The target is a helix-turn-helix DNA binding domain protein.

Target sequence (residues unprefixed): MMIDPQTRSLTDAGFNLADKIDEWLDGHAGLHAPSTIARGVKANTVEVWQVLQWLEREVMVDADGNGRLRKYGARMSHCYAR

Starting antibody Fv (heavy chain H:, light chain L:, each numbered sequentially): VH: EVKLLESGPGLVQPSQTLSLTCTVSGFSLTQRVVSWVRQPPGKGLEWIAAIWGNGSTDYNSALKSRLSINRDTSKSQVFLKMNSLQTEDTAIYFCTRNGIVGPFPYWGPGTMVTVSS VL: DIQMTQSPPSLSASLGDKVTITCQASQDIYNRLAWYQQKPGKAPRQLIRYASRLMLGTPSRFSGSGSGRDFSFSISNVASEDIASYYCLQYYSLATFGAGTKLEIK

A model of the two together, with the target as the first chain:
Amino acid sequence: MMIDPQTRSLTDAGFNLADKIDEWLDGHAGLHAPSTIARGVKANTVEVWQVLQWLEREVMVDADGNGRLRKYGARMSHCYAR
Amino acid sequence: EVKLLESGPGLVQPSQTLSLTCTVSGFSLTQRVVSWVRQPPGKGLEWIAAIWGNGSTDYNSALKSRLSINRDTSKSQVFLKMNSLQTEDTAIYFCTRNGIVGPFPYWGPGTMVTVSS
Amino acid sequence: DIQMTQSPPSLSASLGDKVTITCQASQDIYNRLAWYQQKPGKAPRQLIRYASRLMLGTPSRFSGSGSGRDFSFSISNVASEDIASYYCLQYYSLATFGAGTKLEIK
């Protein structure tokens, strides 16, 4: 389980997956689909998608695109938000 | 594998300009934030400057008037310049890089800068 | 700018003790707080991010808690390898380290 349903925060497994995504993005510039990232880190696509959505809400990744076409990558500019 | 390595002059005189280089490998400077952090001997850590993947910069407000951070992305190098050095600027200078879920998980070994009259 | 007040500046503990270090932010930083360990002559090592989340490889005797402006870091069952200085860091707006806490073992 990647998201704790009560706190709506990452679990320990969720943070471990986030660290793997971080490492993968070091070698892969730009924005990527959750399915592409999941193949790269050898993880379940839905779980990667859940972690990426949380990271975006926390303003820890850059994202662009609509709905299921949304792509994610390392954050390129600073943000002082929550 | 992420690596950062600082290099600098070692000894400088007051009023001179400090020039430091951080050479990185294992990631692109266009994708990650690199910061400089210093530590005077026997004292605490002080964040001083950052450069973001898009090239925007942030500075410690107390030092901002004396600082400039730049980079050469093709050489994987980040540069820090500090004008009008004083003896209080004697410190180990580290470069460090942010992770996605936390600040500064990756550090260089640091380079000692001594400002002596 | 956000100020961080860390206390105490030093601690002396016996092996097996539990010790606690605190940091207070000058404004709400939510949970954007990290804890670092630094041994003499070495670069700092991140132990905790997001106030309470251990980095992979951080022993479970280390813990962090708090949110908003008040944060705590604890070491249970203090061991000789825990001799180090410890720093909090806010990363909500720019970055500000606490002044540090030197831990010594009696």

All structures and effects here are computed predictions, not measurements.

Problem. Which direction does predicted binding move with the mutation R to K at position H:32, in CDR-H1?

Solution. Downward. H:R32 forms salt bridges with D22 and D26 and hydrogen-bonds to the D22 backbone, whereas lysine keeps only the D22 salt bridge. The pose shifts, and H:G53 and H:N54 lose their backbone bonds to M76. Arginine's broad guanidinium group probably spans these aspartates better. The starting design remains the template.

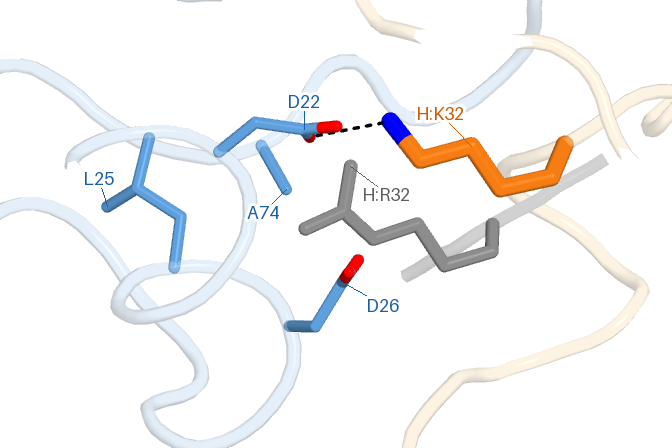
R to K at H:32 near D22 and D26, with the old side chain gray, the new one orange and target residues blue. Throughout, dashed lines are the polar contacts of just the one model drawn; the text counts only contacts that most of the models share.

Problem. Comment on whether R to F at position H:32 favours or disfavours predicted binding.

Solution. It strongly disfavours binding. No reliable pose emerges, so the new contacts are unknown. A phenyl ring offers D22 and D26 neither charge nor hydrogen bonds, a likely cause. The template stands.

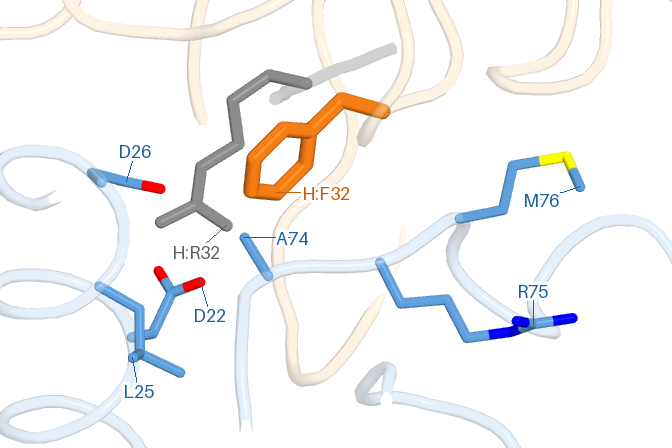
R to F at H:32, with D22, L25 and D26.

Problem. In which direction does R to Y at position L:32, in CDR-L1, push predicted binding?

Solution. Upward. Arginine forms a salt bridge with E58 and bonds to the backbones of E58 and R82. Tyrosine hydrogen-bonds to both the side chain and backbone of E58, and L:Y50 gains packing against that residue. A neutral ring may satisfy E58 without placing positive charge beside R82. This variant becomes the template.

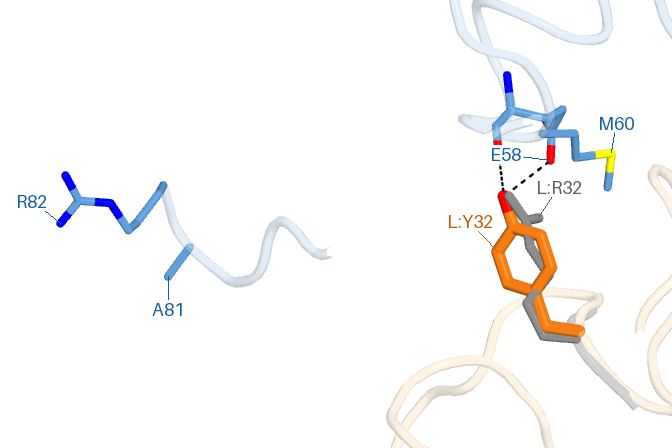
R to Y at L:32, with E58, M60 and R82.

Problem. Is the variant with G to S at position H:102 and Y to F at position L:92 a weaker or stronger predicted partner?

Solution. Stronger, it appears. Neither original CDR3 residue has a steady target contact. Now H:S102 grazes D19 and L:F92 packs against A81. Elsewhere, H:V101 meets A18, L:R49 meets F15 and L:Y32 hydrogen-bonds to R82. A snugger fit may explain the gain, but neither mutation can be credited alone. Both enter the template.

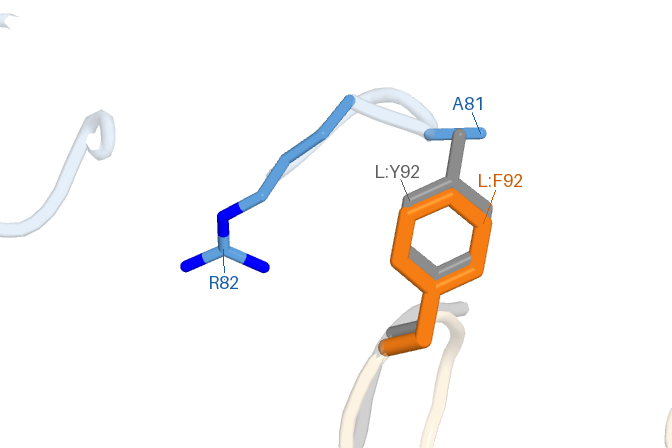
Y to F at L:92, with A81 and R82.

Problem. Which direction does predicted binding move with G to H at position H:99, in CDR-H3?

Solution. Sharply downward. Glycine only brushes D22, while histidine packs against and hydrogen-bonds to D19 and D22. These added contacts do not explain the loss. Perhaps the loop needs glycine's flexibility, or the ring crowds aspartates already paired with arginines. The template keeps glycine.

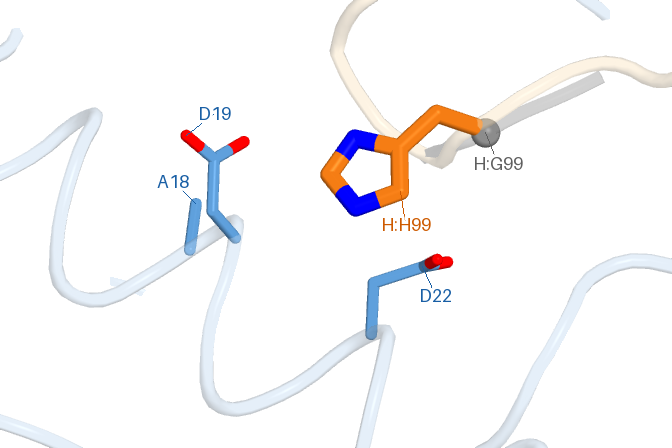
G to H at H:99, with A18, D19 and D22.

Problem. Comment on whether G to R at position H:26, in CDR-H1, favours or disfavours predicted binding.

Solution. It does neither. Both residues make only glancing contact with D26, and L:Y32 loses its bond to R82. The added charge forms no salt bridge, probably because it sits too far out. The template is unchanged.

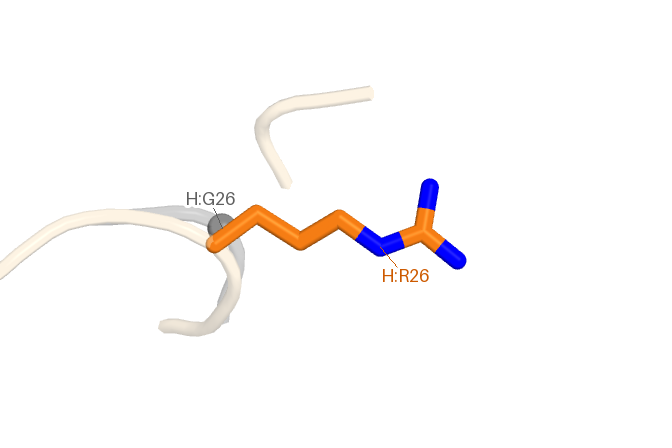
G to R at H:26, with no target residue close enough to draw.

Problem. In which direction do S to A at position H:56 and L to M at position L:56 push predicted binding?

Solution. Nowhere; it stays about level. In CDR-H2, alanine packs against H78, which serine only skims. In CDR-L2, methionine reaches N16, where leucine has no lasting contact. Meanwhile L:Y32 loses its packing against R82. These peripheral gains seem small or offset, and neither mutation is kept.

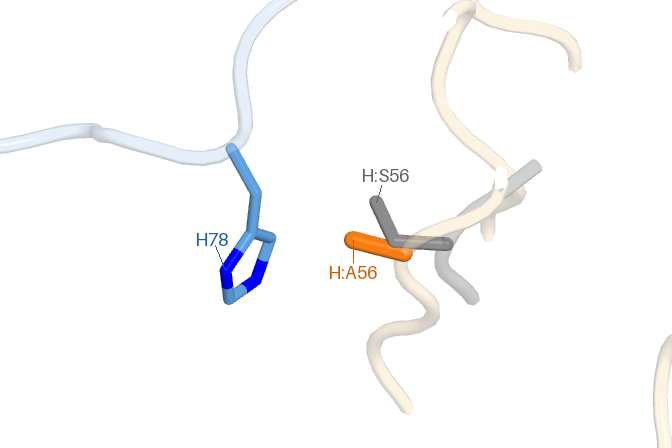
S to A at H:56, beside H78.

Problem. Is the variant with I to F at position H:100 and Y to F at position L:91 a weaker or stronger predicted partner?

Solution. Apparently neither. H:I100, in CDR-H3, rests against D22, L55, M60 and V61, and its backbone bonds to D22. Phenylalanine preserves all this and adds L25 and A74. In CDR-L3, L:F91 gains packing against Y80. However, L:Y32 loses its hydrogen bond to E58 and its contact with M60. The largely hydrophobic pocket seems to accept the ring, with gains and losses perhaps cancelling. The template stands.

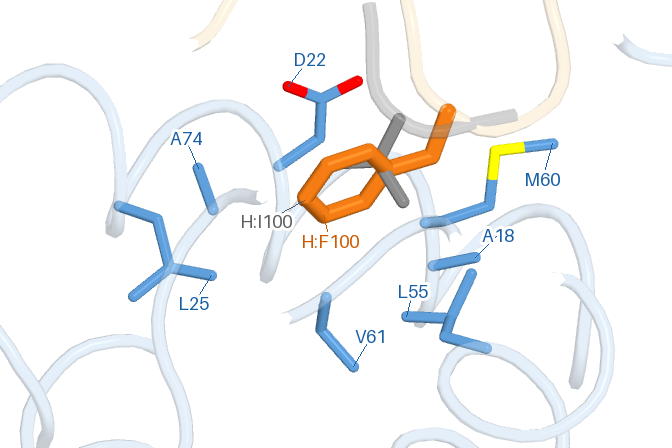
I to F at H:100, with L25, L55, M60, V61 and A74.

Problem. Which direction does predicted binding move with V to N at position H:101 and Y to R at position L:50?

Solution. Steeply downward. L:Y50, in CDR-L2, lies against F15, W54, E58 and M60 and hydrogen-bonds to E58. Arginine offers only a salt bridge to E58. In CDR-H3, H:V101 packs against F15 and A18, while asparagine touches F15 and M60. The H:G53 backbone bond to M76 also disappears. Both mutations bring polar groups to a hydrophobic patch, so either could be responsible. Neither is kept.

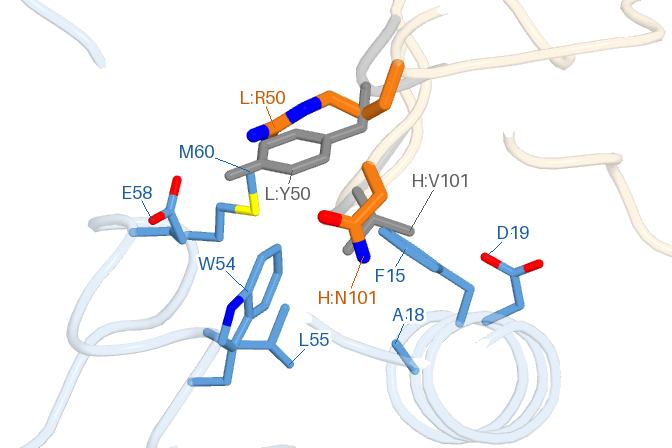
Y to R at L:50 and V to N at H:101, with F15, A18, W54, E58 and M60.

Problem. Comment on whether Y to N at position L:50 with R to M at position L:53 favours or disfavours predicted binding.

Solution. The pair strongly disfavours binding, and the modelled pose is too uncertain to read. In the template, L:R53 forms a salt bridge with D12, bonds to the L10 backbone and leans on F15. Methionine cannot supply those polar interactions, and asparagine is probably too small to replace the L:Y50 ring. Their shares of the loss cannot be separated. The template stands.

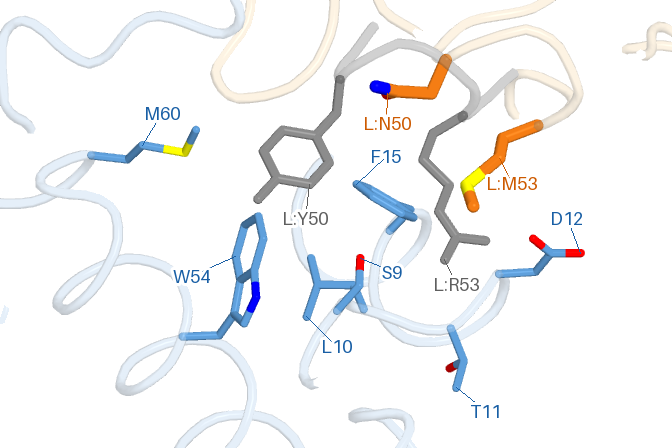
Y to N at L:50 and R to M at L:53, with L10, D12, F15, W54 and M60.

Problem. In which direction do T to E at position H:30 and N to I at position H:54 push predicted binding?

Solution. Nowhere, essentially. In CDR-H1, threonine and glutamate alike just graze M76. In CDR-H2, isoleucine keeps asparagine's packing and backbone-to-backbone bond with M76, a bond that needs no particular side chain, which may explain the tolerance. L:Y32 loses its M60 contact and R82 bond without evident cost. Neither mutation carries forward.

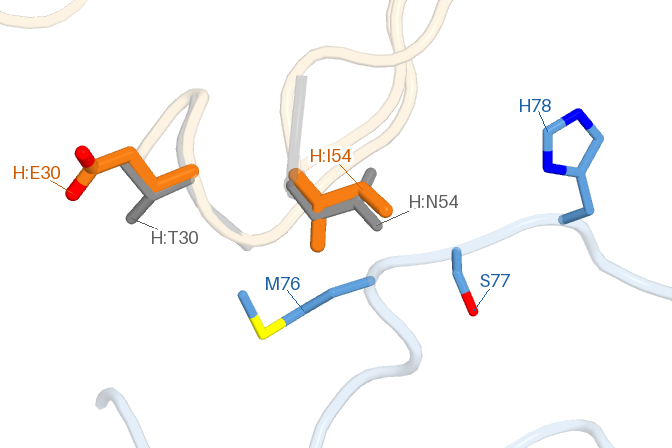
T to E at H:30 and N to I at H:54, with M76, S77 and H78.

Problem. Is the variant with R to Y at position H:32 a weaker or stronger predicted partner?

Solution. Much weaker, it appears. Tyrosine hydrogen-bonds to D22, its backbone and D26, and packs against D26 and A74, but the salt bridges are gone. Together with the lysine and phenylalanine variants, this suggests that the site needs both positive charge and arginine's reach. The template keeps arginine.

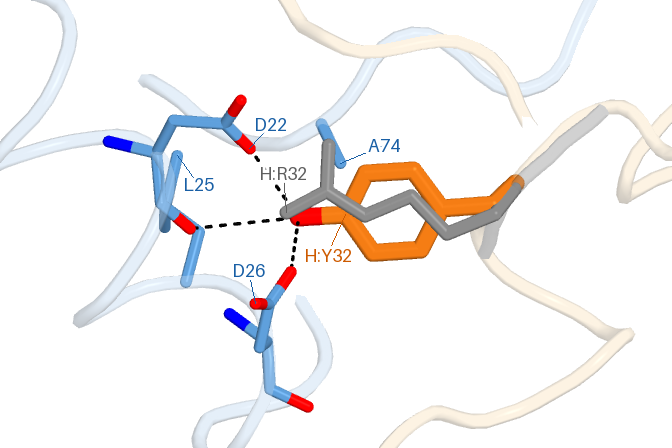
R to Y at H:32, with D22, D26 and A74.

Problem. Which direction does predicted binding move with D to E at position H:58, in CDR-H2?

Solution. Nowhere; it stays roughly flat. Both acids hydrogen-bond to and pack against H78, so the extra length seems easily accommodated. The template is unchanged.

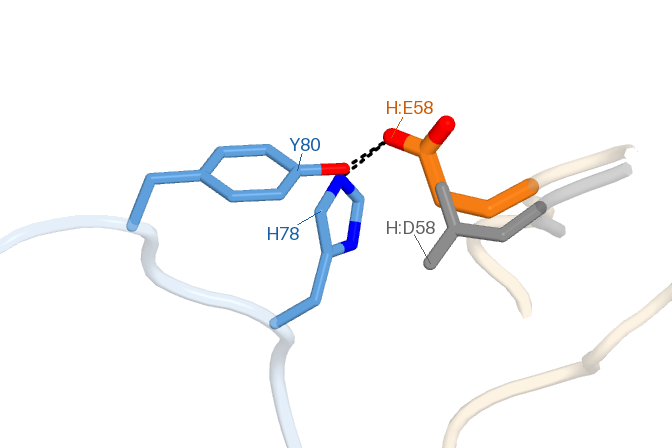
D to E at H:58, with H78 and Y80.

Problem. Comment on whether D to I at position H:58 with F to Y at position L:92 favours or disfavours predicted binding.

Solution. It does neither. Isoleucine keeps the packing against H78 but loses the hydrogen bond. The restored tyrosine packs against R82 instead of A81. Unless the effects cancel, neither the H78 bond nor phenylalanine at L:92 looks essential. The template stands.

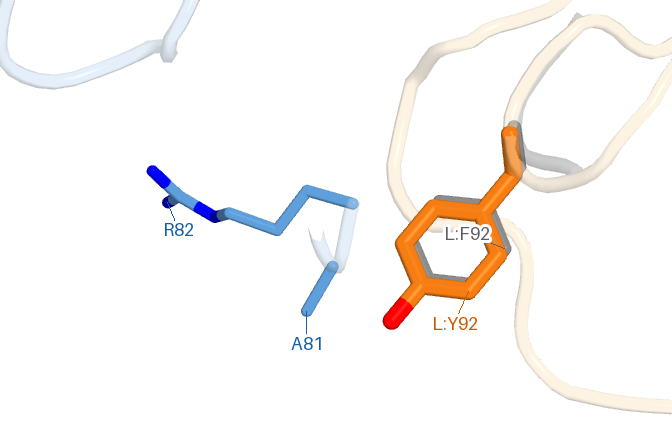
F to Y at L:92, with A81 and R82.

Problem. In which direction do I to W at position H:100 and Y to F at position L:50 push predicted binding?

Solution. Far downward. Tryptophan reaches I21 and L25 but gives up M60. Lacking the hydroxyl, L:F50 loses the E58 bond, along with packing against E58 and W54. The pose shifts, bringing L:R49 and L:L56 to N16 but breaking the H:R97 salt bridge to D22 and the H:N54 backbone bond to M76. An overfilled pocket, the missing hydroxyl or both may be responsible. Neither mutation is kept.

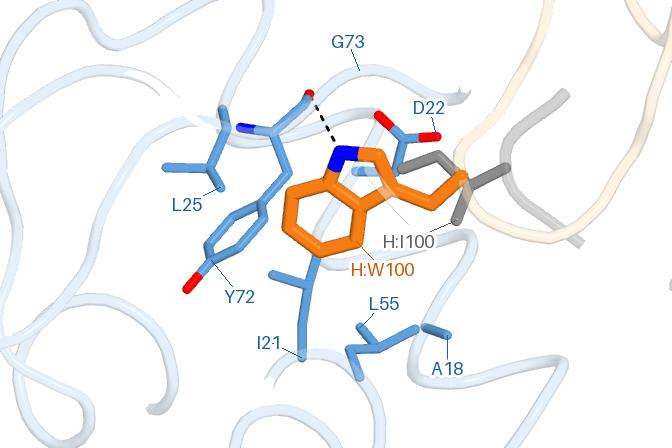
I to W at H:100, with I21, D22, L25 and L55.

The best design carries R to Y at position L:32, G to S at position H:102 and Y to F at position L:92. It is predicted to bind far better than the start, with a confidently modelled interface.

Final sequences: VH: EVKLLESGPGLVQPSQTLSLTCTVSGFSLTQRVVSWVRQPPGKGLEWIAAIWGNGSTDYNSALKSRLSINRDTSKSQVFLKMNSLQTEDTAIYFCTRNGIVSPFPYWGPGTMVTVSS VL: DIQMTQSPPSLSASLGDKVTITCQASQDIYNYLAWYQQKPGKAPRQLIRYASRLMLGTPSRFSGSGSGRDFSFSISNVASEDIASYYCLQYFSLATFGAGTKLEIK

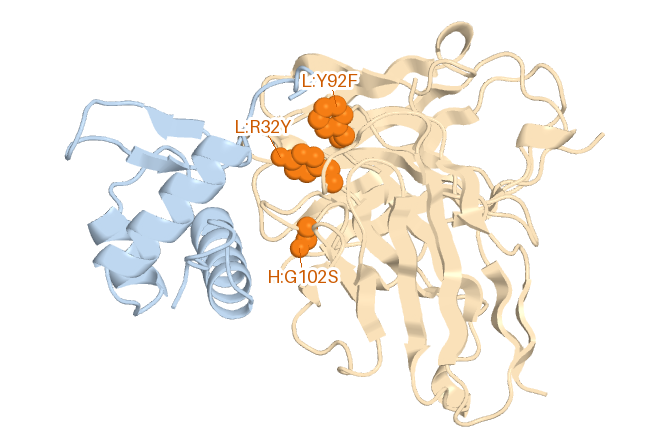
The whole final complex, with the target pale blue, the binder pale orange and changed side chains as orange spheres.

The predictions favour arginines facing the target's aspartates: H:R32 and H:R97 at D22 and D26, L:R49 at D19, and L:R53 at D12. Of these, only H:R32 is tested alone, and every replacement fares worse. They also favour hydrophobic H:I100 against L55, M60 and V61, H:V101 against F15 and A18, and tyrosines at L:32 and L:50, which combine ring packing with hydrogen bonds to E58. CDR-H2 holds the M76 to C79 loop through backbone bonds and H:W52, while H:54, H:56 and H:58 seem tolerant of change.

The modelled outcomes argue against replacing H:R32 or putting bulk at H:G99. Less certainly, since these mutations come in pairs, they argue against losing L:Y50 or L:R53, a polar residue at H:101, and tryptophan at H:100. Extra contacts at the rim do not by themselves improve predicted binding.